# Substitutions at a nanobody's interface with the toxin HicA

An arginine projected from one helix of HicA, the toxin of a bacterial toxin–antitoxin pair. Its side chain offered a binder both a charged, hydrogen-bonding tip and a hydrocarbon stem to lean against.

Target sequence: MPSVAKILAQMRANPSNIRYEDLAKVCEHNFGPPRTSGGSHAVFKTPWPGDPRVNIQNDHGKAKPYQVRQVLAAIEKKEAAQ

Starting nanobody (VHH) sequence: EVQLLESGGGEVQPGGSLRLSCAASGFTFSSYDMSWYRQAPGKQREWVSDIFKGGVKVYAESVKGRFTISRDNAKNTLYLQMSSLRAEDTAVYYCAKGNYGNLSSDDGADSWGQGTLVTVKP

Folding the sequences together gives this model.
Amino acid sequence: MPSVAKILAQMRANPSNIRYEDLAKVCEHNFGPPRTSGGSHAVFKTPWPGDPRVNIQNDHGKAKPYQVRQVLAAIEKKEAAQ
Amino acid sequence: EVQLLESGGGEVQPGGSLRLSCAASGFTFSSYDMSWYRQAPGKQREWVSDIFKGGVKVYAESVKGRFTISRDNAKNTLYLQMSSLRAEDTAVYYCAKGNYGNLSSDDGADSWGQGTLVTVKP
């Protein structure tokens, strides 16, 4: 599997065509293990109440592009608070 | 009824700047994420930027550092400030209303404007 840094670069370059498992790895690295996980989706806890939430779905091995963009927004928010 | 009306497009030289506006009506503007997309002739529509209802902004790598998305919730208006424009930025630019929480949509948008043309001369 590619590194988190490589996956993040891919997400920023093109949020389309990101593998679900790669997105899940980035989410886990940034937010810890999912609070809810099934074969088809995962929900991650954030350090803030409300939005943006981190919820990802497996669409035939691919991440949904809007959810990739939401994860980028959540990472941006976390980094801005540091 | 949701309505989105883009304006501010035009012709510009490379390195130039334009500010696009999108007037929104028919929904509670401040409650929704908003986005810009673009479509160059003969190409598929491409995501440009989001501004989330909480104010967090995200950009496509190709425009990061050159484009700034913003919103004025009191005026129900979305903006895209474009600078350092290049020939590759030539496209019709579309304002889009997000459908936050609609997990069936791949792009997360449920409404689109008619578009405004930006032409950057070669």
């Amino acid at each position: 599997m590619p590194s988190v840094a490589k996956i993040l670069a891919q997400m920023r370059a093109n949020p389309s065509n990101i593998r679900y498992e790669d997105l899940a790895k980035v989410c886990e690295h940034n937010f810890g293990p999912p609070r809810t996980s099934g074969g088809s989706h995962a929900v991650f806890k954030t350090p803030w109440p409300g939005d943006p939430r981190v919820n990802i779905q497996n669409d035939h091995g691919k991440a949904k592009p809007y959810q990739v963009r939401q994860v980028l927004a959540a990472i941006e928010k976390k980094e801005a608070a540091q | 009824e949701v309505q989105l009306l883009e304006s501010g497009g035009g012709e510009v030289q490379p390195g130039g700047s334009l500010r696009l506006s999108c007037a929104a009506s028919g929904f509670t503007f401040s409650s929704y994420d908003m986005s810009w997309y673009r479509q160059a002739p003969g190409k598929q529509r491409e995501w440009v930027s989001d501004i989330f209802k909480g104010g967090v902004k995200v950009y496509a790598e190709s425009v990061k550092g050159r484009f700034t998305i913003s919103r004025d919730n009191a005026k129900n208006t979305l903006y895209l400030q474009m600078s350092s424009l290049r020939a590759e930025d030539t496209a019709v630019y579309y304002c889009a209303k997000g459908n936050y929480g609609n997990l069936s949509s791949d792009d997360g948008a449920d409404s689109w404007g008619q578009g405004t043309l930006v032409t950057v001369k070669p």

All structures and outcomes here came from computation, not from experiment. Each variant was built on and compared with the baseline, the best design up to that point. Residues are numbered sequentially along each chain, without an antibody numbering scheme.

## Position 100 in CDR3 and position 58 in CDR2

The first variant carried Y100M in the binder's CDR3 loop. The starting design could not be placed reliably on HicA, so Tyr100 had no assignable partners. The variant probably ranked lower and was set aside. Its placement was also uncertain, leaving no structural explanation.

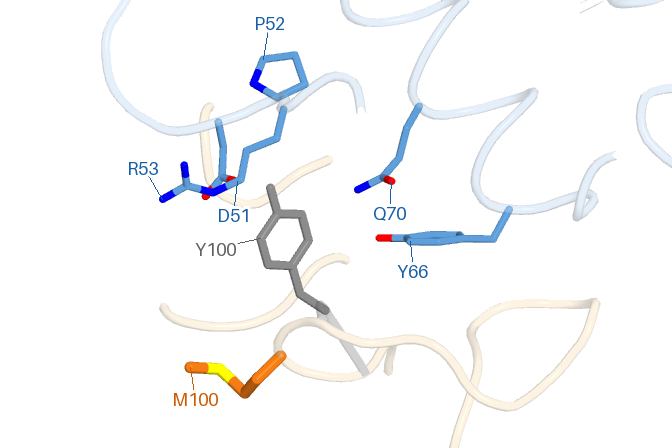
Y100M is shown with the old side chain in gray, the new one in orange, and target residues Asp51, Pro52, Arg53, Tyr66 and Gln70 in blue. Each close-up shows one of several predicted models, with close polar atoms joined by dashes; some don't hold up in repeat predictions, and the text doesn't count them.

V58Y put a large aromatic in place of a CDR2 valine whose contacts were likewise unknown. It underperformed in silico, and the starting design remained the baseline. Again, no dependable binding geometry emerged.

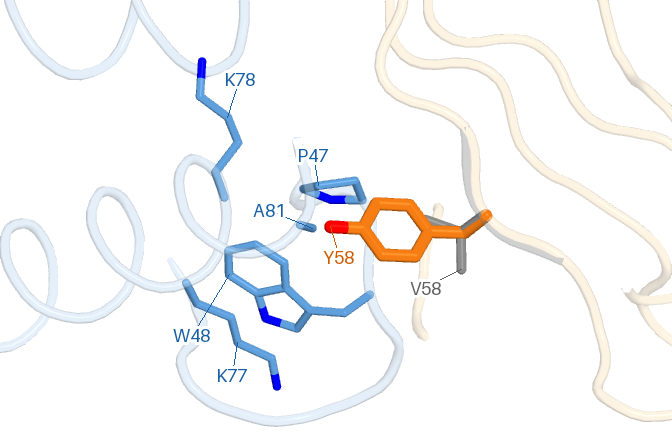
V58Y is shown with the old binder laid onto the new pose, beside target residues Pro47, Trp48, Lys77, Lys78 and Ala81.

V58I lengthened the same valine by a single carbon. This variant ranked higher and became the baseline. The complex now had a credible arrangement, with Ile58 resting against Arg69 and Ala73 on the target helix. Isoleucine plausibly suited the nonpolar surface formed by the arginine stem and alanine methyl group, where valine may have been too short and tyrosine too bulky.

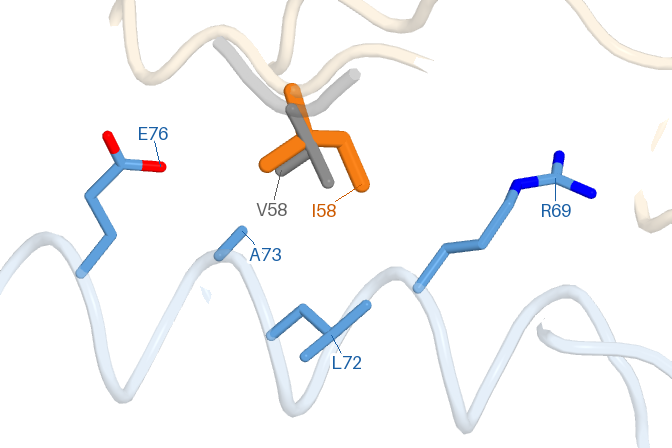
V58I is shown with target residues Arg69, Leu72, Ala73 and Glu76.

Y100M was then tested on the Ile58 baseline, where Tyr100 lay against the target's Tyr66 and Gln70. The substitution was predicted to be tolerated, and the baseline stayed. Met100 found no lasting partner, but binder Asn102 met Tyr66, and the backbone of binder Asp107 hydrogen-bonded to target Arg69. These gains may have offset the loss of the ring.

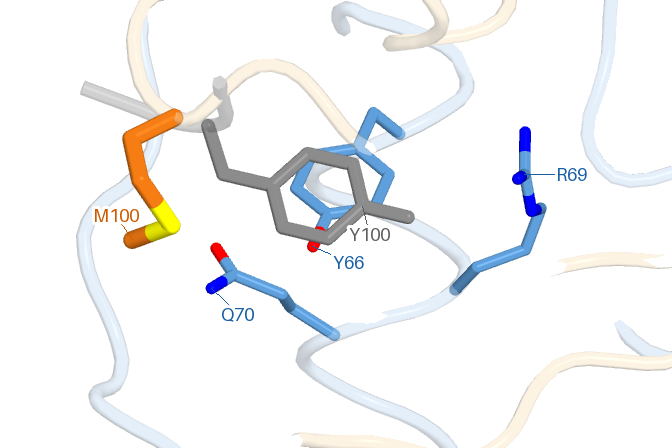
Y100M is shown with target residues Tyr66, Arg69 and Gln70.

## Charged side chains in CDR2 and CDR3

K53A trimmed a CDR2 lysine that lay against the target's Asp51 and formed a salt bridge with it. The variant ranked far lower and was dropped. The nanobody no longer had a well-defined position on HicA, suggesting that this charge pair with a target loop helped anchor the whole interface.

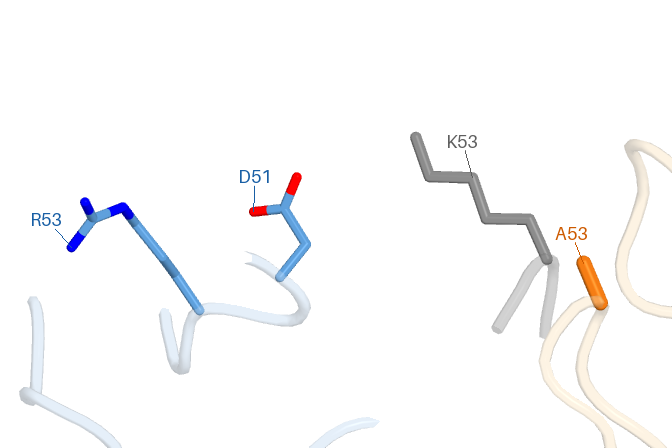
K53A is shown with target residues Asp51 and Arg53.

D106G removed a CDR3 aspartate that formed a salt bridge with target Lys64 but also sat near the negatively charged target Asp59. The ranking hardly moved, so aspartate stayed. Gly106 made a backbone-to-backbone hydrogen bond with target Tyr66. Elsewhere, binder Glu61 reached target Arg12, and the binder's Asp107 backbone bonded to target Arg69. Losing an attraction and a repulsion together may have left the balance roughly even.

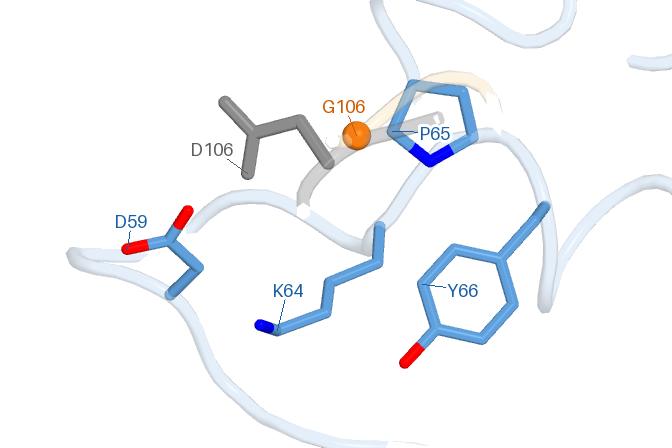
D106G is shown with target residues Asp59, Lys64, Pro65 and Tyr66.

D107I replaced the neighbouring aspartate, which only grazed the target's Tyr66 and Arg69. The substitution was predicted to be damaging and was not kept. The binder's placement became unreliable, which such faint contacts did not explain. A branched, hydrophobic side chain may have disturbed the shape or solvation of the loop.

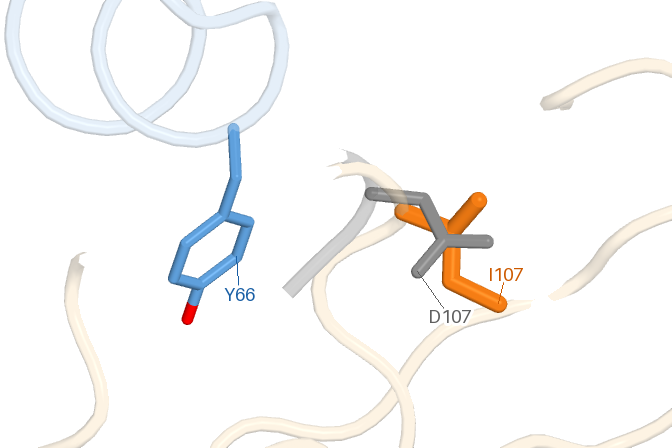
D107I is shown with target residue Tyr66.

## The middle of CDR3

L103F exchanged a binder leucine in contact with target Gln57 for an aromatic residue. The variant ranked about level with the baseline and was not carried forward. Phe103 touched the target's His41, Asn55 and Gln57 and made a backbone hydrogen bond to Gln57. The contacts alone did not reveal why this wider footprint brought no advantage.

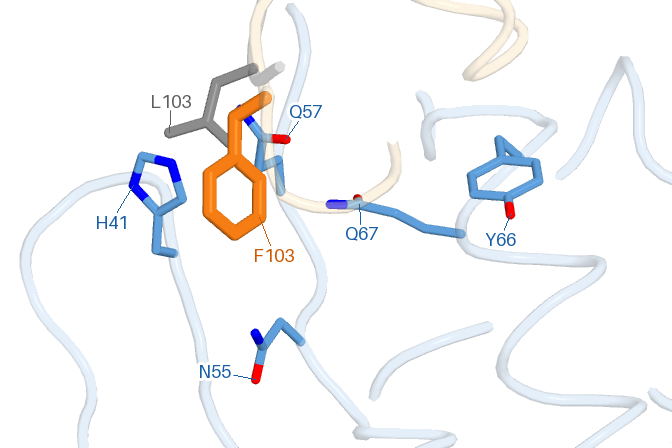
L103F is shown with target residues His41, Asn55, Gln57, Tyr66 and Gln67.

Y100V put a small, branched side chain where the binder's tyrosine had met target Tyr66 and Gln70. It performed about as well in silico, leaving the baseline unchanged. Val100 made no consistent contact, while the bond from the binder's Asp107 backbone to target Arg69 appeared again. As with methionine, the ring seemed dispensable in this background.

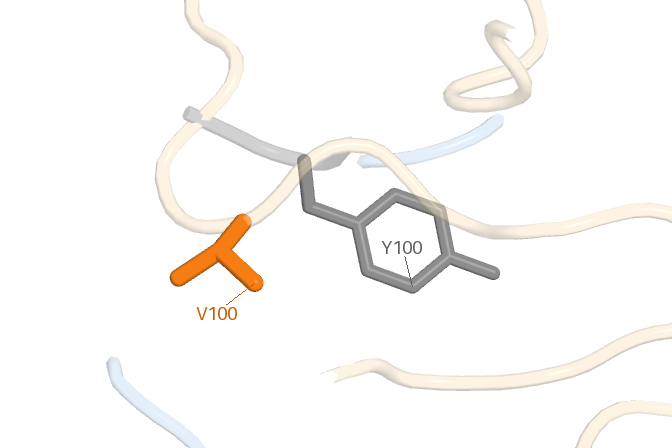
Y100V is shown with the old binder laid onto the new pose and no target residue close enough to be drawn.

L103P replaced the leucine beside target Gln57 with proline. It outperformed the baseline in silico and was carried forward alongside Ile58. Pro103 settled against target Tyr66, and the binder's Asp107 backbone bonded to target Arg69. That bond had also appeared in variants that ranked no higher, so it was unlikely to explain the gain alone. Proline restricts backbone rotation and may have held the loop in a shape suited to Tyr66.

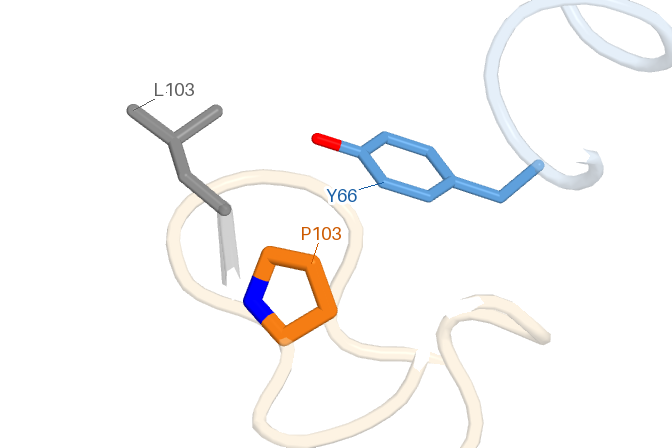
L103P is shown with the old binder laid onto the new pose, next to target residue Tyr66.

Y100P introduced another proline, replacing a tyrosine that now hydrogen-bonded to target Arg69 as well as touching Tyr66 and Gln70. This variant ranked lower, and tyrosine was retained. Pro100 had no stable partner on HicA, although binder Asp33 gained a hydrogen bond to Tyr66. Since methionine and valine had been tolerated on the previous baseline, the cost may have come from proline's backbone constraint, the lost bond to Arg69, or both.

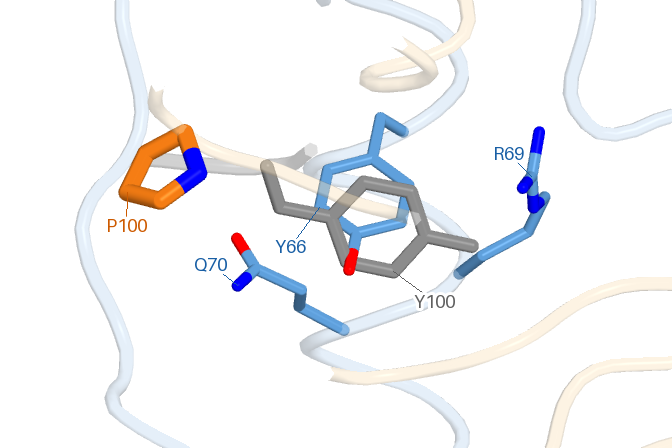
Y100P is shown with target residues Tyr66, Arg69 and Gln70.

G101E added an acidic side chain at a binder glycine that had no regular contact with HicA. The substitution was predicted to be advantageous and joined the baseline. Glu101 made only glancing contact with the target's Arg53. Attraction between opposite charges could have helped, as could reduced loop flexibility, but so light a contact left the cause open.

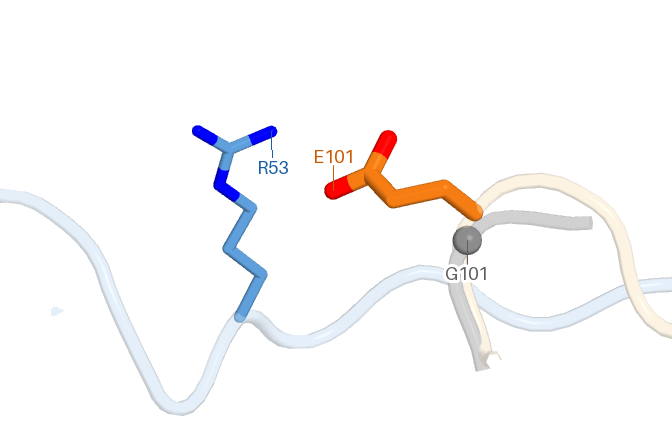
G101E is shown with target residue Arg53.

## Along the target helix

I58E placed a charge where the binder's isoleucine now nestled against target Arg69, Leu72 and Ala73. The variant underperformed badly in silico and was discarded. It had no trustworthy docking geometry. Despite the nearby arginine, this patch seemed to call for a nonpolar partner, and burying a carboxylate against leucine and alanine would carry a high cost in lost hydration.

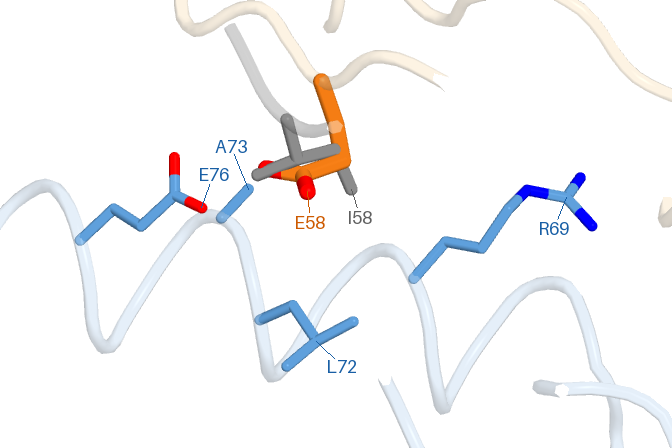
I58E is shown with target residues Arg69, Leu72, Ala73 and Glu76.

G98L changed a glycine near the base of CDR3 that made no persistent target contact. It ranked higher and became the baseline. Leu98 just brushed target Arg69, while binder Tyr100 lost its hydrogen bond to that residue. These changes did not account for the gain, though leucine may have filled a small space or steadied the loop.

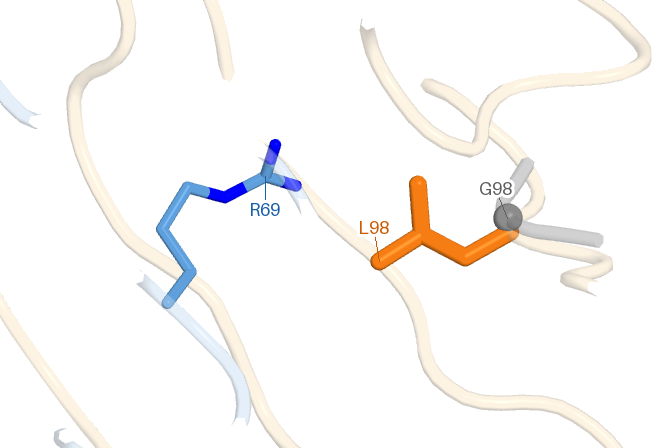
G98L is shown with target residue Arg69.

Y100P was tested again with Glu101 and Leu98 present, and with Tyr100 still leaning on target Tyr66 and Gln70. This time it ranked far lower and was again left out. Pro100 kept contact with Tyr66 but not Gln70. The tyrosine had no bond to Arg69 left to lose, which strengthened the inference that proline imposed an unsuitable backbone shape here.

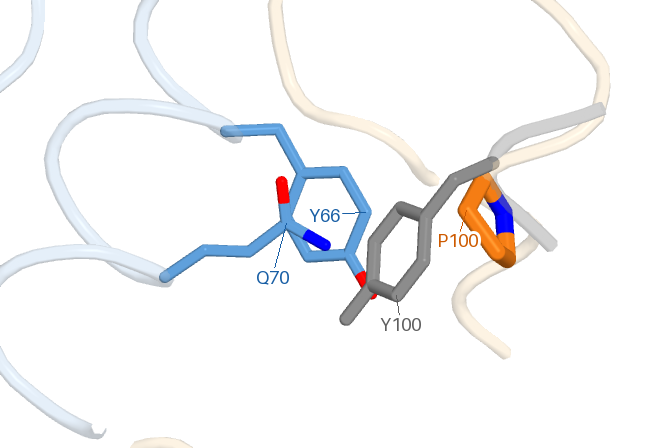
Y100P is shown with target residues Tyr66 and Gln70.

## The two ends of CDR3

D106E lengthened the binder aspartate that paired with target Lys64, lay near Asp59, touched Pro65 and shared a backbone-to-backbone hydrogen bond with Tyr66. The substitution was predicted to be tolerated but was not adopted. Glu106 lost the salt bridge and kept the rest, including the nearby like charge. Together with the glycine variant, this suggested that the salt bridge contributed little overall.

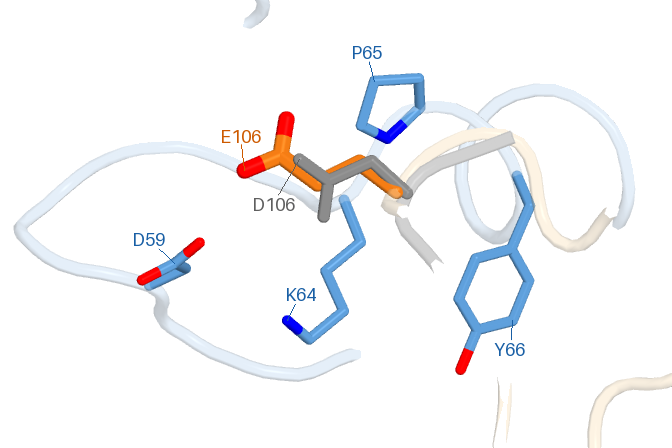
D106E is shown with target residues Asp59, Lys64, Pro65 and Tyr66.

D107S removed the charge from the binder aspartate whose backbone bonded to target Arg69. The variant ranked about the same, and the baseline stood. Ser107 preserved that bond, although binder Asp106 lost its salt bridge to target Lys64. Set against the earlier isoleucine result, this implied that a small polar residue sufficed at position 107.

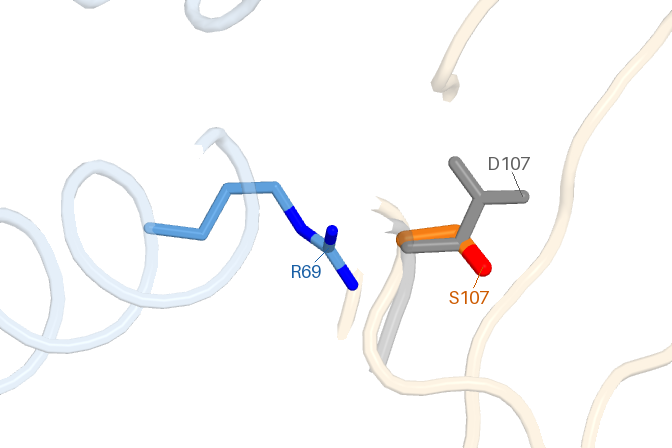
D107S is shown with target residue Arg69.

L98Y enlarged the binder leucine that lightly touched target Arg69. It was predicted to be severely damaging, so leucine stayed. Tyr98 both pressed against Arg69 and hydrogen-bonded to it, contacts that gave no obvious reason for the drop. The rigid ring may have crowded the loop base or disturbed the arginine's fit with its other partners.

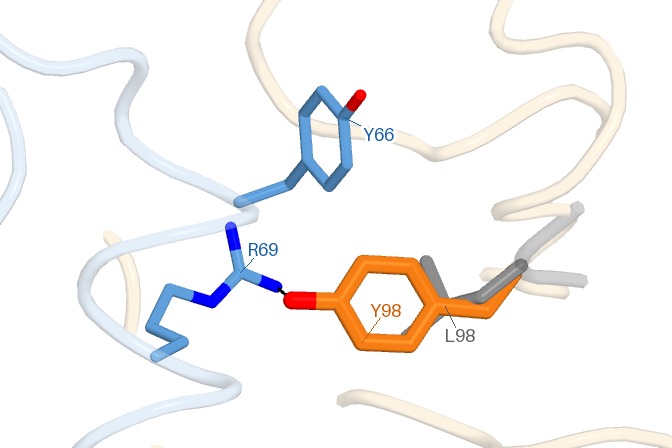
L98Y is shown with target residues Tyr66 and Arg69.

## The whole interface

The best design overall combined V58I, G98L, G101E and L103P. It ranked far higher than the starting nanobody, and its interface was predicted with confidence.

Final sequence: EVQLLESGGGEVQPGGSLRLSCAASGFTFSSYDMSWYRQAPGKQREWVSDIFKGGVKIYAESVKGRFTISRDNAKNTLYLQMSSLRAEDTAVYYCAKLNYENPSSDDGADSWGQGTLVTVKP

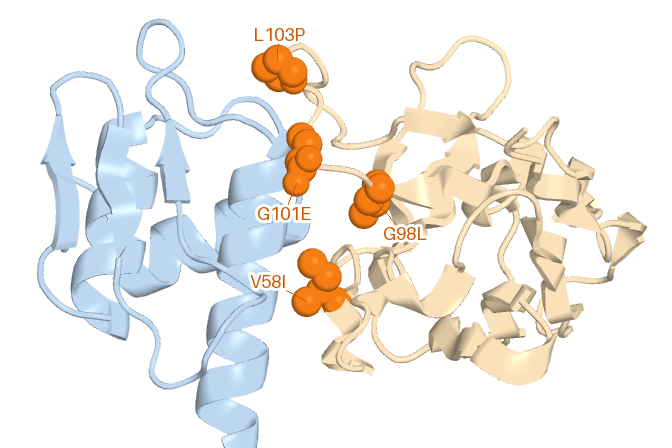
The final complex is shown with the target in pale blue, the binder in pale orange, and side chains that differ from the start as orange spheres.

The predictions favored a binder that surrounded HicA's Arg69. The nanobody offered it a salt bridge from Asp50, hydrogen bonds from Tyr37 and the Asp107 backbone, and packing from Trp47 and Ile58. Binder Phe52 and Val56 covered the helix around target Ala73, while the backbone of binder Glu61 bonded to that of target Arg12. Of these binder positions, only 58 and 107 were varied, so the roles of the others rested on the modelled structure alone.

The clearest side-chain preferences were a medium-sized aliphatic residue at binder position 58 and a lysine at 53 to pair with target Asp51. In CDR3, where Tyr100 and the Asp106 backbone met target Tyr66, the predictions favored leucine at 98, glutamate at 101, proline at 103 and a small polar residue at 107. Position 106 accepted glycine or glutamate, and position 100 accepted methionine or valine once Ile58 was present.

The choices to avoid were glutamate or tyrosine at 58, alanine at 53, tyrosine at 98, proline at 100 and isoleucine at 107. Extra contacts alone did not reliably raise a design's rank. What the predictions favored was a nonpolar fit along the helix, an intact charge pair with Asp51 and, it seemed, a CDR3 shaped to lie beside Tyr66 without crowding Arg69.